# An antibody Fv against Pseudomonas valyl-tRNA synthetase

The target sequence, from Pseudomonas valyl-tRNA synthetase: MKKLLILALAVFSLAANADENMNKCKKISAMAGEAMEARQRGDLLEDAMASVGDQSKFSNAVVMKAYGAPIGLSARLKEKAVVEFRNEAFAECYQAFN

The starting Fv: VH: QVQLQESGPGLVKPSETLSLTCTVSGFSIKLNSWHWVRQAPGKGLEWLGVIRLSGSTYYNTPFTSRLTISVDTSKNQFSLKLSSVTAADTAVYYCARIPWIAEQHWGQGTLVTVSS VL: EIVLTQSPDFQSVTPKEKVTITCRASQSVGFDLHWYQQKPDQSPKLLIKHATSLESGIPSRFSGSGSGTDFTLTINSLEAEDAATYYCQQEDGYSVTFGQGTKLEIK

Co-folded model of the target and the binder:
């Protein structure tokens, strides 16, 4: 009983930590999406840095990276840029934790 | 342990296509962006381009008409093709993984000479 | 589009002395400026990420400073093994630019 309960708690704790890291990567991906949406709208960089993320060195770096992208010539190309950038951010986060 | 290794012909004739392959071991090619960088003898580093995990490519402006970067996921390789080469394309060519956060990985480099 | 200009192109330095290398960007790059060391016949090695963050395994005599357009790499007590060419590098997520390089030799 005690060994089985201890093992179950350890497995549950590991699963909870994995879910927490996944949730962090989802939040980073969402922030990256907001940064690229601002870029694709042509928002001023200073306004994007003020409104996207928490103005940390990391969130500002993500906004700066988004602003290196070309602005898409169509709504479809703009959406593609957003999806690609947030997938890149998610992949970077995922590999850092796993 | 992650390793990148360039391979391909060391000698290419002018006007032909330079073709190189980077073999990636110890890591999946699917979850990464992959870069090519070159260095002419005695010169500085010159970025050529990147293929992102989505398959989208971004090339340095002088190379947009001549450069193709592609991925072969079944072989865990990515490749470079540079068409219509001249002596100015003589360089050491590096493949590299340059992530935002994690550790970088570079190949050893391979010299390609463009000469008759 | 963005041009990185390093200074000096070449420097000959006595061991144990302090070395300063500068990099100037043609427009603001924020903190997205990185420093590399390249020894002869070797691939480039990342020293400093995001202007100031020392990479794991890099000796503490290396440091970086600056933001925006003006950046500095400092070696605070040069060792013989530091003879190399140093590059600044900017990336904006979609393209990469290198400075022209600074060759550092030991007197």

The site was mostly helical. In the starting complex, VH faced target Glu84, Glu88, Glu92 and Gln95, VL lay near Lys57, Met64 and Gly68, and both chains met at Lys65. Below, binder residues are marked VH or VL, unmarked residues belong to the target, and numbering is sequential along each chain. Every structure and outcome described here was computed, not measured.

## CDR-H2 and the rim of the site

The first design carried VH Leu53→Phe. The leucine had rested against Glu88 and hydrogen-bonded to it through the backbone. As a result of this mutation, much predicted affinity was lost. No reliable complex emerged, so a poor fit for the larger, rigid ring could only be inferred.

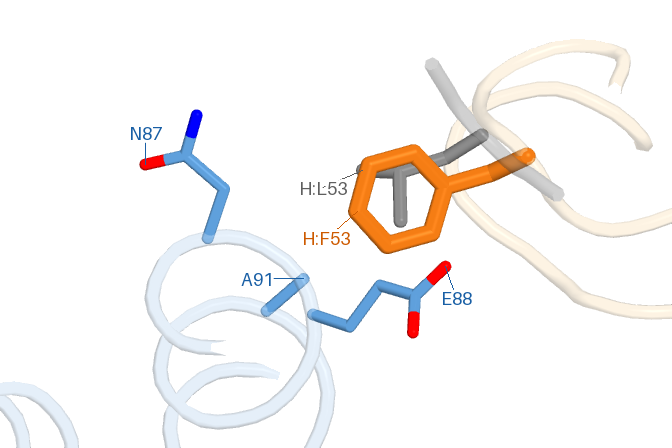
VH Leu53→Phe beside target Asn87, Glu88 and Ala91, with the old side chain gray, the new one orange and target residues blue. Only one of the repeated predictions is pictured each time, with dashes for its possible hydrogen bonds; the discussion ignores those that don't recur across predictions.

The next design combined VH Ala102→Leu, VL Gly30→Tyr and VL Phe31→Gln. The alanine had grazed Glu92, the glycine had grazed Met64, and the phenylalanine had lain against Lys57. Predicted binding after these mutations was stronger, and the design became the parent, the basis for further changes. VH Leu102 packed against Glu92, Gln95 and Ala96, with a backbone hydrogen bond to Glu92, while VL Tyr30 covered Met49 and Met64. VL Gln31 only brushed Lys57, and VH Arg97 lost its hydrogen bond to Gln95. Replacing small residues with larger ones probably buried more surface, though no mutation could be credited alone.

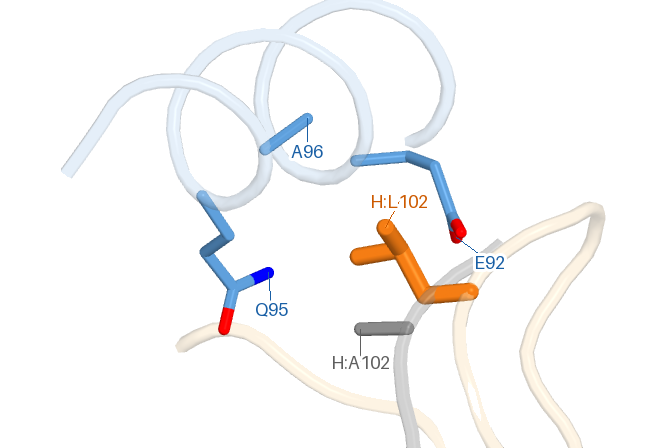
VH Ala102→Leu with target Glu92, Gln95 and Ala96.

## The centre, around Lys65 and Glu92

VH Arg52→Thr, VH Ile101→Thr and VL Asp32→Glu came together. The arginine had formed a salt bridge with Glu88, the isoleucine had contacted Phe58 and Glu92, and the aspartate had touched Met64. Here the mutations sharply lowered predicted binding. The Fv could not be placed with confidence; removing a charge partner and shrinking a hydrophobic contact were both plausible causes.

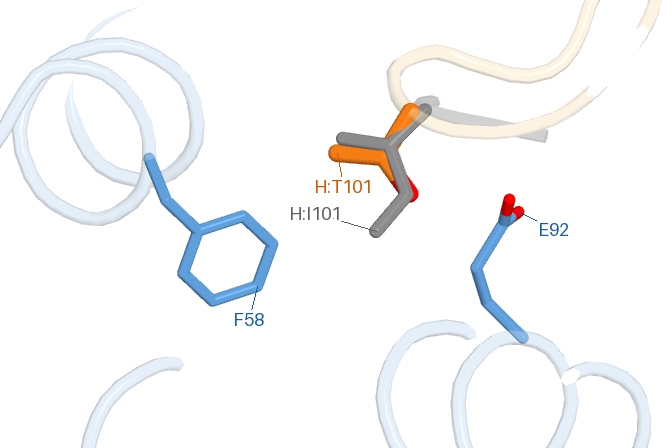
VH Ile101→Thr, laid onto the parent's pose, with target Phe58 and Glu92.

VH Trp100→Phe altered a residue that spanned Val62, Lys65, Phe85, Ala89 and Glu92. The outcome was a large predicted loss of binding, with no dependable pose. In this parent's surroundings, the smaller ring may have been unable to replace the indole's broad contact.

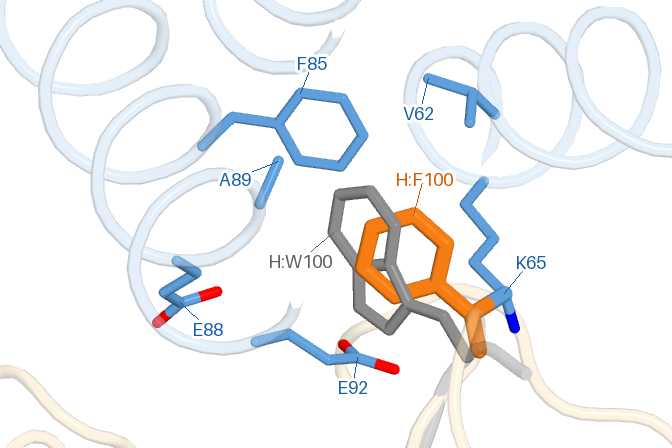
VH Trp100→Phe among target Val62, Lys65, Phe85, Glu88, Ala89 and Glu92.

VL Glu91→Asp shortened the side chain that formed a salt bridge with Lys65. As a result, computed affinity fell steeply, and the binding mode became uncertain. Since the charge was unchanged, the likely difficulty was reaching the lysine with the neighbouring residues as they then stood.

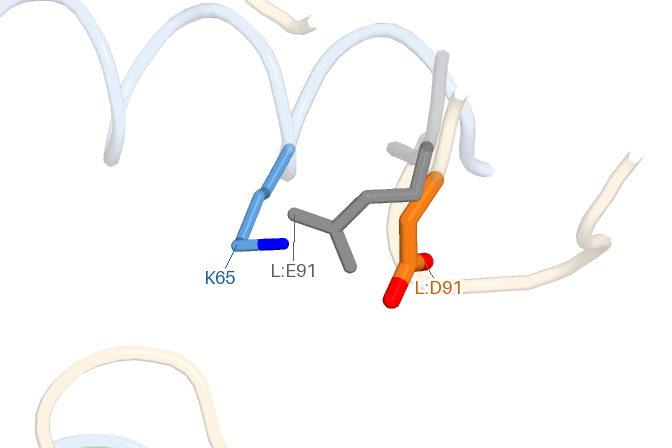
VL Glu91→Asp with target Lys65.

## The Glu88 helix and the surface at Gly68

VH Leu53→Ile exchanged the leucine lying on Glu88 for its isomer. Modelled binding after the exchange was weaker. Isoleucine still met Glu88, so the contacts did not explain the decline; branching closer to the backbone may have suited the loop less well.

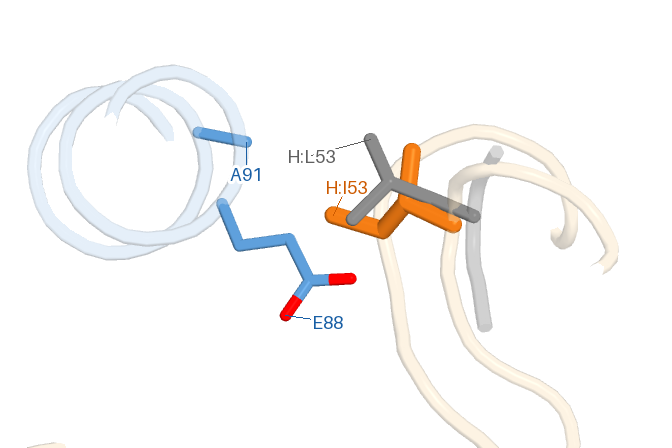
VH Leu53→Ile with target Glu88 and Ala91.

Another design joined VH Phe27→His, VH Leu53→Tyr and VL Asp92→Gln. The phenylalanine had skimmed Gln95, while the leucine and aspartate had rested on Glu88 and Gly68, respectively. Here the mutations greatly lowered predicted binding and left no trustworthy structure. An aromatic ring at VH 53 was again a suspect, although its effect was not isolated.

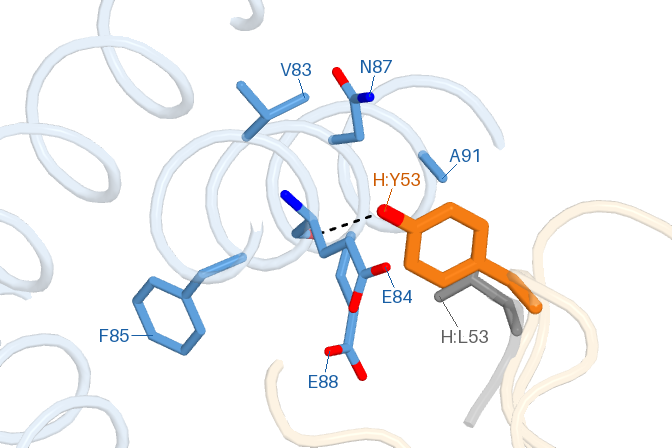
VH Leu53→Tyr near target Glu84, Asn87, Glu88 and Ala91.

VH Ser56→Asn, VH Ile101→Arg and VL Asp32→Leu followed. The serine had lightly touched Lys80 and Glu84, the isoleucine had packed against Phe58 and Glu92, and the aspartate against Met64. The outcome was a severe loss of predicted binding. No settled pose was available to explain it, but like the earlier threonine, arginine at VH 101 would have deprived Phe58 of a nonpolar partner.

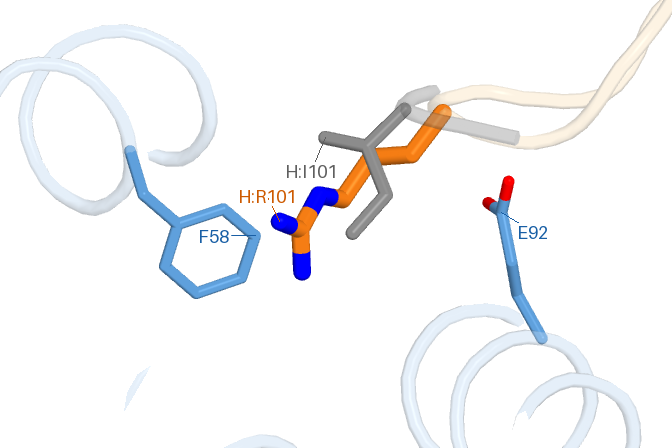
VH Ile101→Arg with target Phe58 and Glu92.

VL Asp92→Ser changed the residue lying against Gly68. As a result, predicted affinity was gained, and this design became the parent. Serine itself scarcely reached Gly68, but neighbouring VL Gly93 now formed a backbone-to-backbone hydrogen bond with it. VL Tyr94 left Met36 and took over contact with Pro70 from VH Tyr58, and VH Leu31 gained contact with target Tyr94. The small, neutral side chain probably let CDR-L3 settle against the target's main chain.

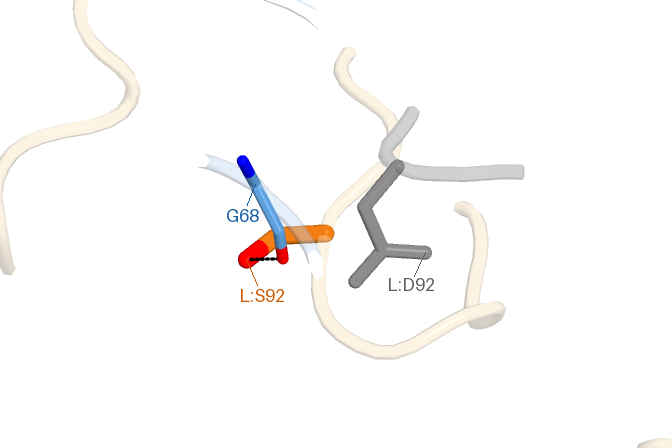
VL Asp92→Ser beside target Gly68, with the earlier binder laid onto the new pose.

VH Leu53→Ile was then made in the new parent, where the leucine contacted both Asn87 and Glu88. Binding after this mutation was again predicted to be weaker. Isoleucine kept only the packing with Glu88, and VH Ser56 lost a hydrogen bond to Lys80, suggesting that side-chain shape here influenced how CDR-H2 sat.

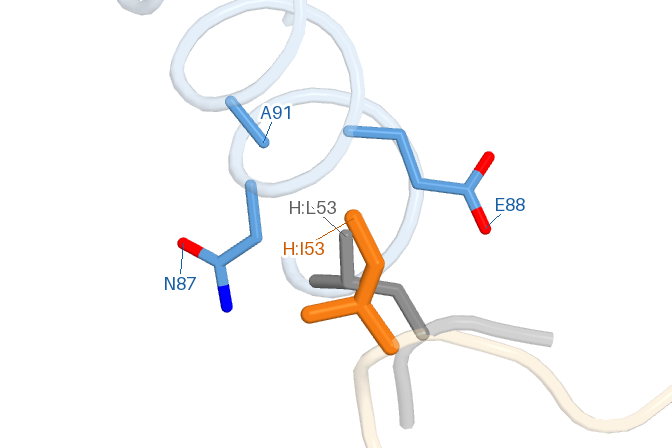
VH Leu53→Ile with target Asn87, Glu88 and Ala91.

VH Leu53→Lys, VH Tyr58→Lys and VH Arg97→Glu redistributed charge. The leucine had lain on Asn87 and Glu88, whereas the tyrosine and arginine had made only glancing contact with Glu84 and Gln95, respectively. Here the mutations lowered computed binding drastically, and no convincing complex formed. Lysines near an acidic helix were evidently not enough; lost leucine packing or repulsion of the new glutamate may have dominated.

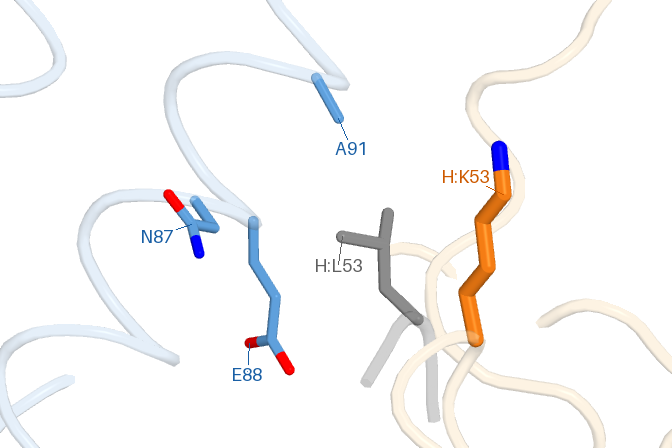
VH Leu53→Lys with target Asn87, Glu88 and Ala91.

VH Ser33→Arg enlarged a residue that had only just reached Glu88. The outcome was a large loss of predicted binding, even though the arginine formed a salt bridge with Glu88 and VH Arg97 regained its bond to Gln95. VH Trp100 lost its packing against Val62 and Glu88, as did VH Leu31 against Gln95. The bulky newcomer seemed to gain its ion pair by displacing more valuable contacts.

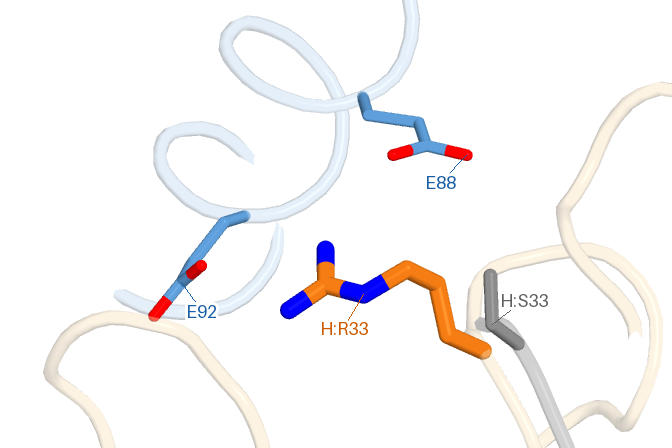
VH Ser33→Arg with target Glu88 and Glu92.

## The Lys65 helix and the edge at Gln95

VH Leu31→Ile, VH Leu53→Tyr and VL Glu91→Gln were introduced together. VH Leu31 had contacted target Tyr94 and Gln95, VH Leu53 had covered Asn87 and Glu88, and the glutamate had paired with Lys65. As a result of these mutations, a great deal of predicted affinity was lost, and the pose was unresolved. Neutralising the partner of Lys65 and placing a ring at VH 53 could each have contributed.

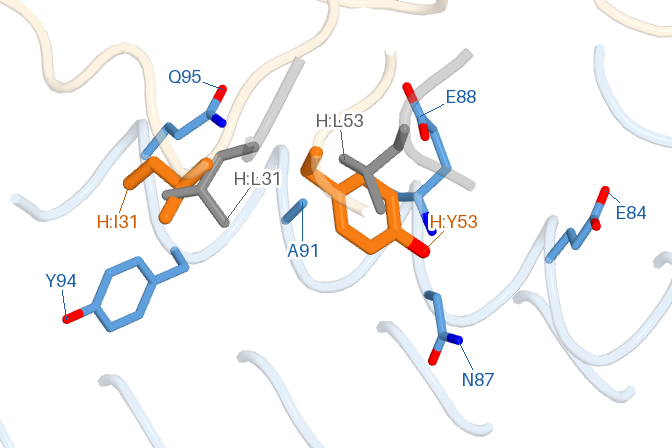
VH Leu53→Tyr and VH Leu31→Ile with target Glu84, Asn87, Glu88, Ala91, Tyr94 and Gln95.

The next design combined VH Trp100→Phe, VL Asp32→Asn and VL Glu91→Asp. All three original residues had met Lys65: the tryptophan within a broad patch that included Phe85 and Ala89, the aspartate marginally, and the glutamate through its salt bridge. Predicted binding after these mutations was far stronger, and the design became the parent.

VH Phe100 sat against Ala61, Val62 and Lys65, keeping the backbone hydrogen bond to Glu92. VL Asn32 packed against Lys65 and bonded to the backbone of Met64, while VL Asp91 retained the salt bridge and added a backbone hydrogen bond to Lys65. VL Tyr30 also gained a bond to the backbone of Tyr67. Two of these mutations had been very damaging singly, so the residues probably worked as a set, the smaller side chains perhaps allowing a closer approach to the helix. VL Asn32 was never tested alone, however, and VL Ser92 had been absent from those single mutants.

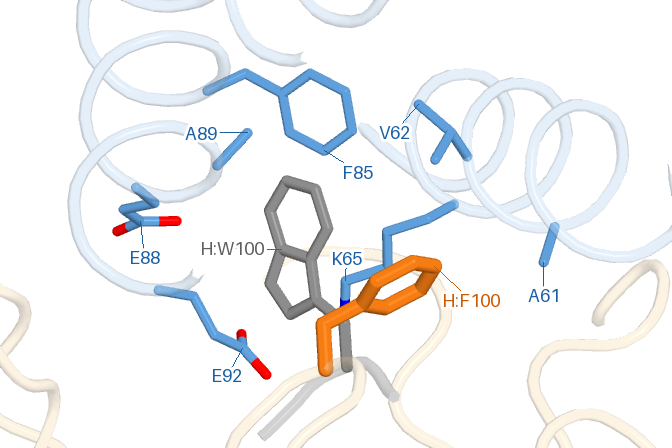
VH Trp100→Phe among target Ala61, Val62, Lys65, Phe85, Glu88, Ala89 and Glu92.

VH Phe27→Met replaced a ring at the fringe of Gln95. Here the mutation kept predicted binding about steady, and the parent was retained. Methionine was equally peripheral, which probably explained the tolerance, although the VH Ser56 bond to Lys80 and the VL Tyr94 contact with Ala69 disappeared.

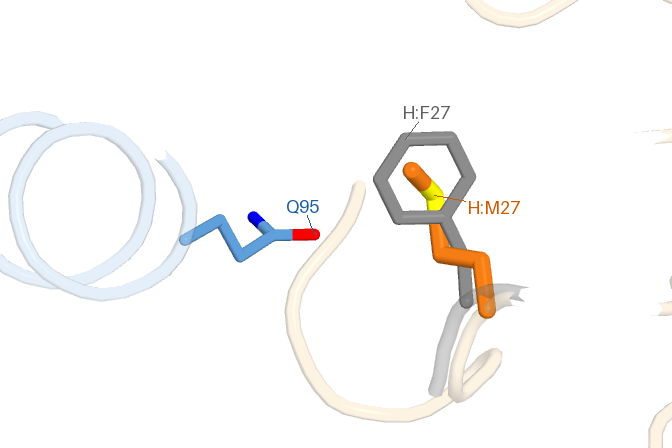
VH Phe27→Met with target Gln95.

VH Ser33→Pro was combined with two reversions, VH Phe100→Trp and VL Asp91→Glu. The serine had grazed Glu88, the phenylalanine had covered Ala61, Val62 and Lys65, and the aspartate had held Lys65. The outcome was a heavy loss of modelled binding. Tryptophan returned to Phe85 and Ala89, glutamate kept the salt bridge without the backbone bond, and proline made no consistent contact. Hydrogen bonds from VH Leu31 and VH Asn32 to Gln95 vanished, as did that from VL Tyr30 to Tyr67. Proline may have distorted CDR-H1 while the reversions undid the fit around Lys65, but the effects could not be separated.

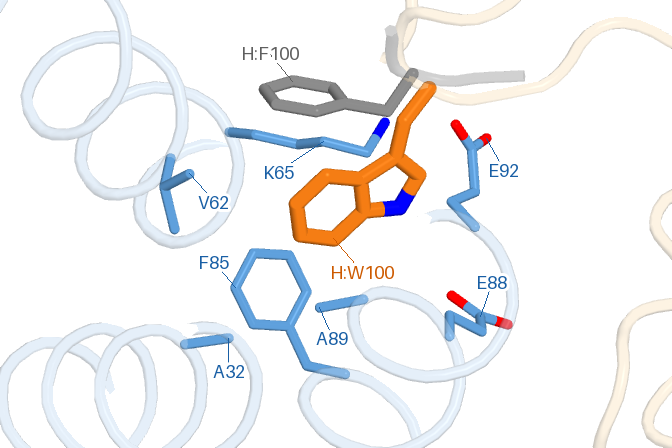
VH Phe100→Trp near target Val62, Lys65, Phe85, Ala89 and Glu92.

VL Tyr30→Phe removed the hydroxyl from a residue that lay across Leu45, Met64, Tyr67 and Gly68 and bonded to the Tyr67 backbone. As a result, predicted affinity was neither appreciably gained nor lost, and the parent stayed. Phenylalanine preserved the packing without the hydrogen bond, implying that the ring mattered more than its hydroxyl.

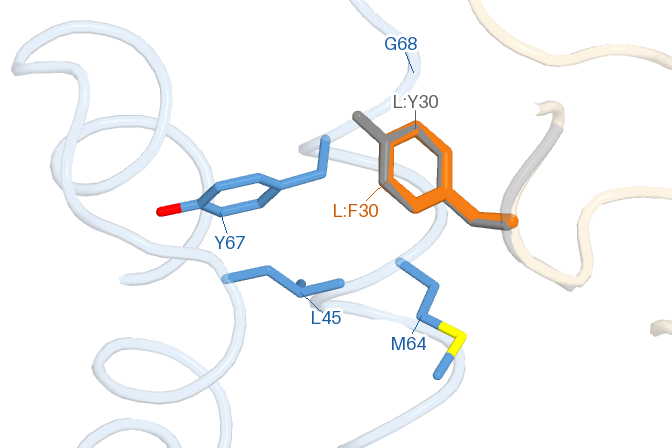
VL Tyr30→Phe with target Leu45, Met64, Tyr67 and Gly68.

## The interface as a whole

The best design carried VH Trp100→Phe and VH Ala102→Leu, together with VL Gly30→Tyr, VL Phe31→Gln, VL Asp32→Asn, VL Glu91→Asp and VL Asp92→Ser. Its interface was confidently modelled, and it was predicted to bind far better than the starting Fv.

Its sequence: VH: QVQLQESGPGLVKPSETLSLTCTVSGFSIKLNSWHWVRQAPGKGLEWLGVIRLSGSTYYNTPFTSRLTISVDTSKNQFSLKLSSVTAADTAVYYCARIPFILEQHWGQGTLVTVSS VL: EIVLTQSPDFQSVTPKEKVTITCRASQSVYQNLHWYQQKPDQSPKLLIKHATSLESGIPSRFSGSGSGTDFTLTINSLEAEDAATYYCQQDSGYSVTFGQGTKLEIK

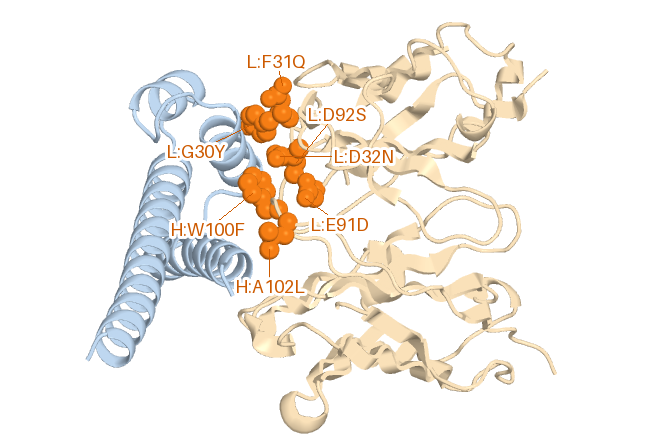
The whole final complex, with the target pale blue, the binder pale orange and side chains that differ from the start as orange spheres.

The predictions favored a matched group around Lys65: phenylalanine at VH 100, asparagine at VL 32 and aspartate at VL 91. Beside it, they favored an aromatic ring at VL 30 over Met64 and a small, neutral serine at VL 92, with VL Gly93 bonded to Gly68. Aliphatic residues at VH 101 and VH 102 covered Phe58 and Ala96 while their backbones held Glu92. Along the same acidic helix, the preferred design kept VH Arg52 paired with Glu88, leucine at VH 53, the hydroxyl-bearing VH Ser54 and VH Ser56 at Glu84, and VH Leu31 and VH Asn32 at Gln95.

The predictions disfavored aromatic or β-branched replacements at VH 53, arginine at VH 33, and piecemeal changes to the group around Lys65. Polar residues at VH 101 and proline at VH 33 also looked unfavorable, though they appeared only alongside other mutations. Overall, close fit and backbone hydrogen bonding seemed to count for more than added charge.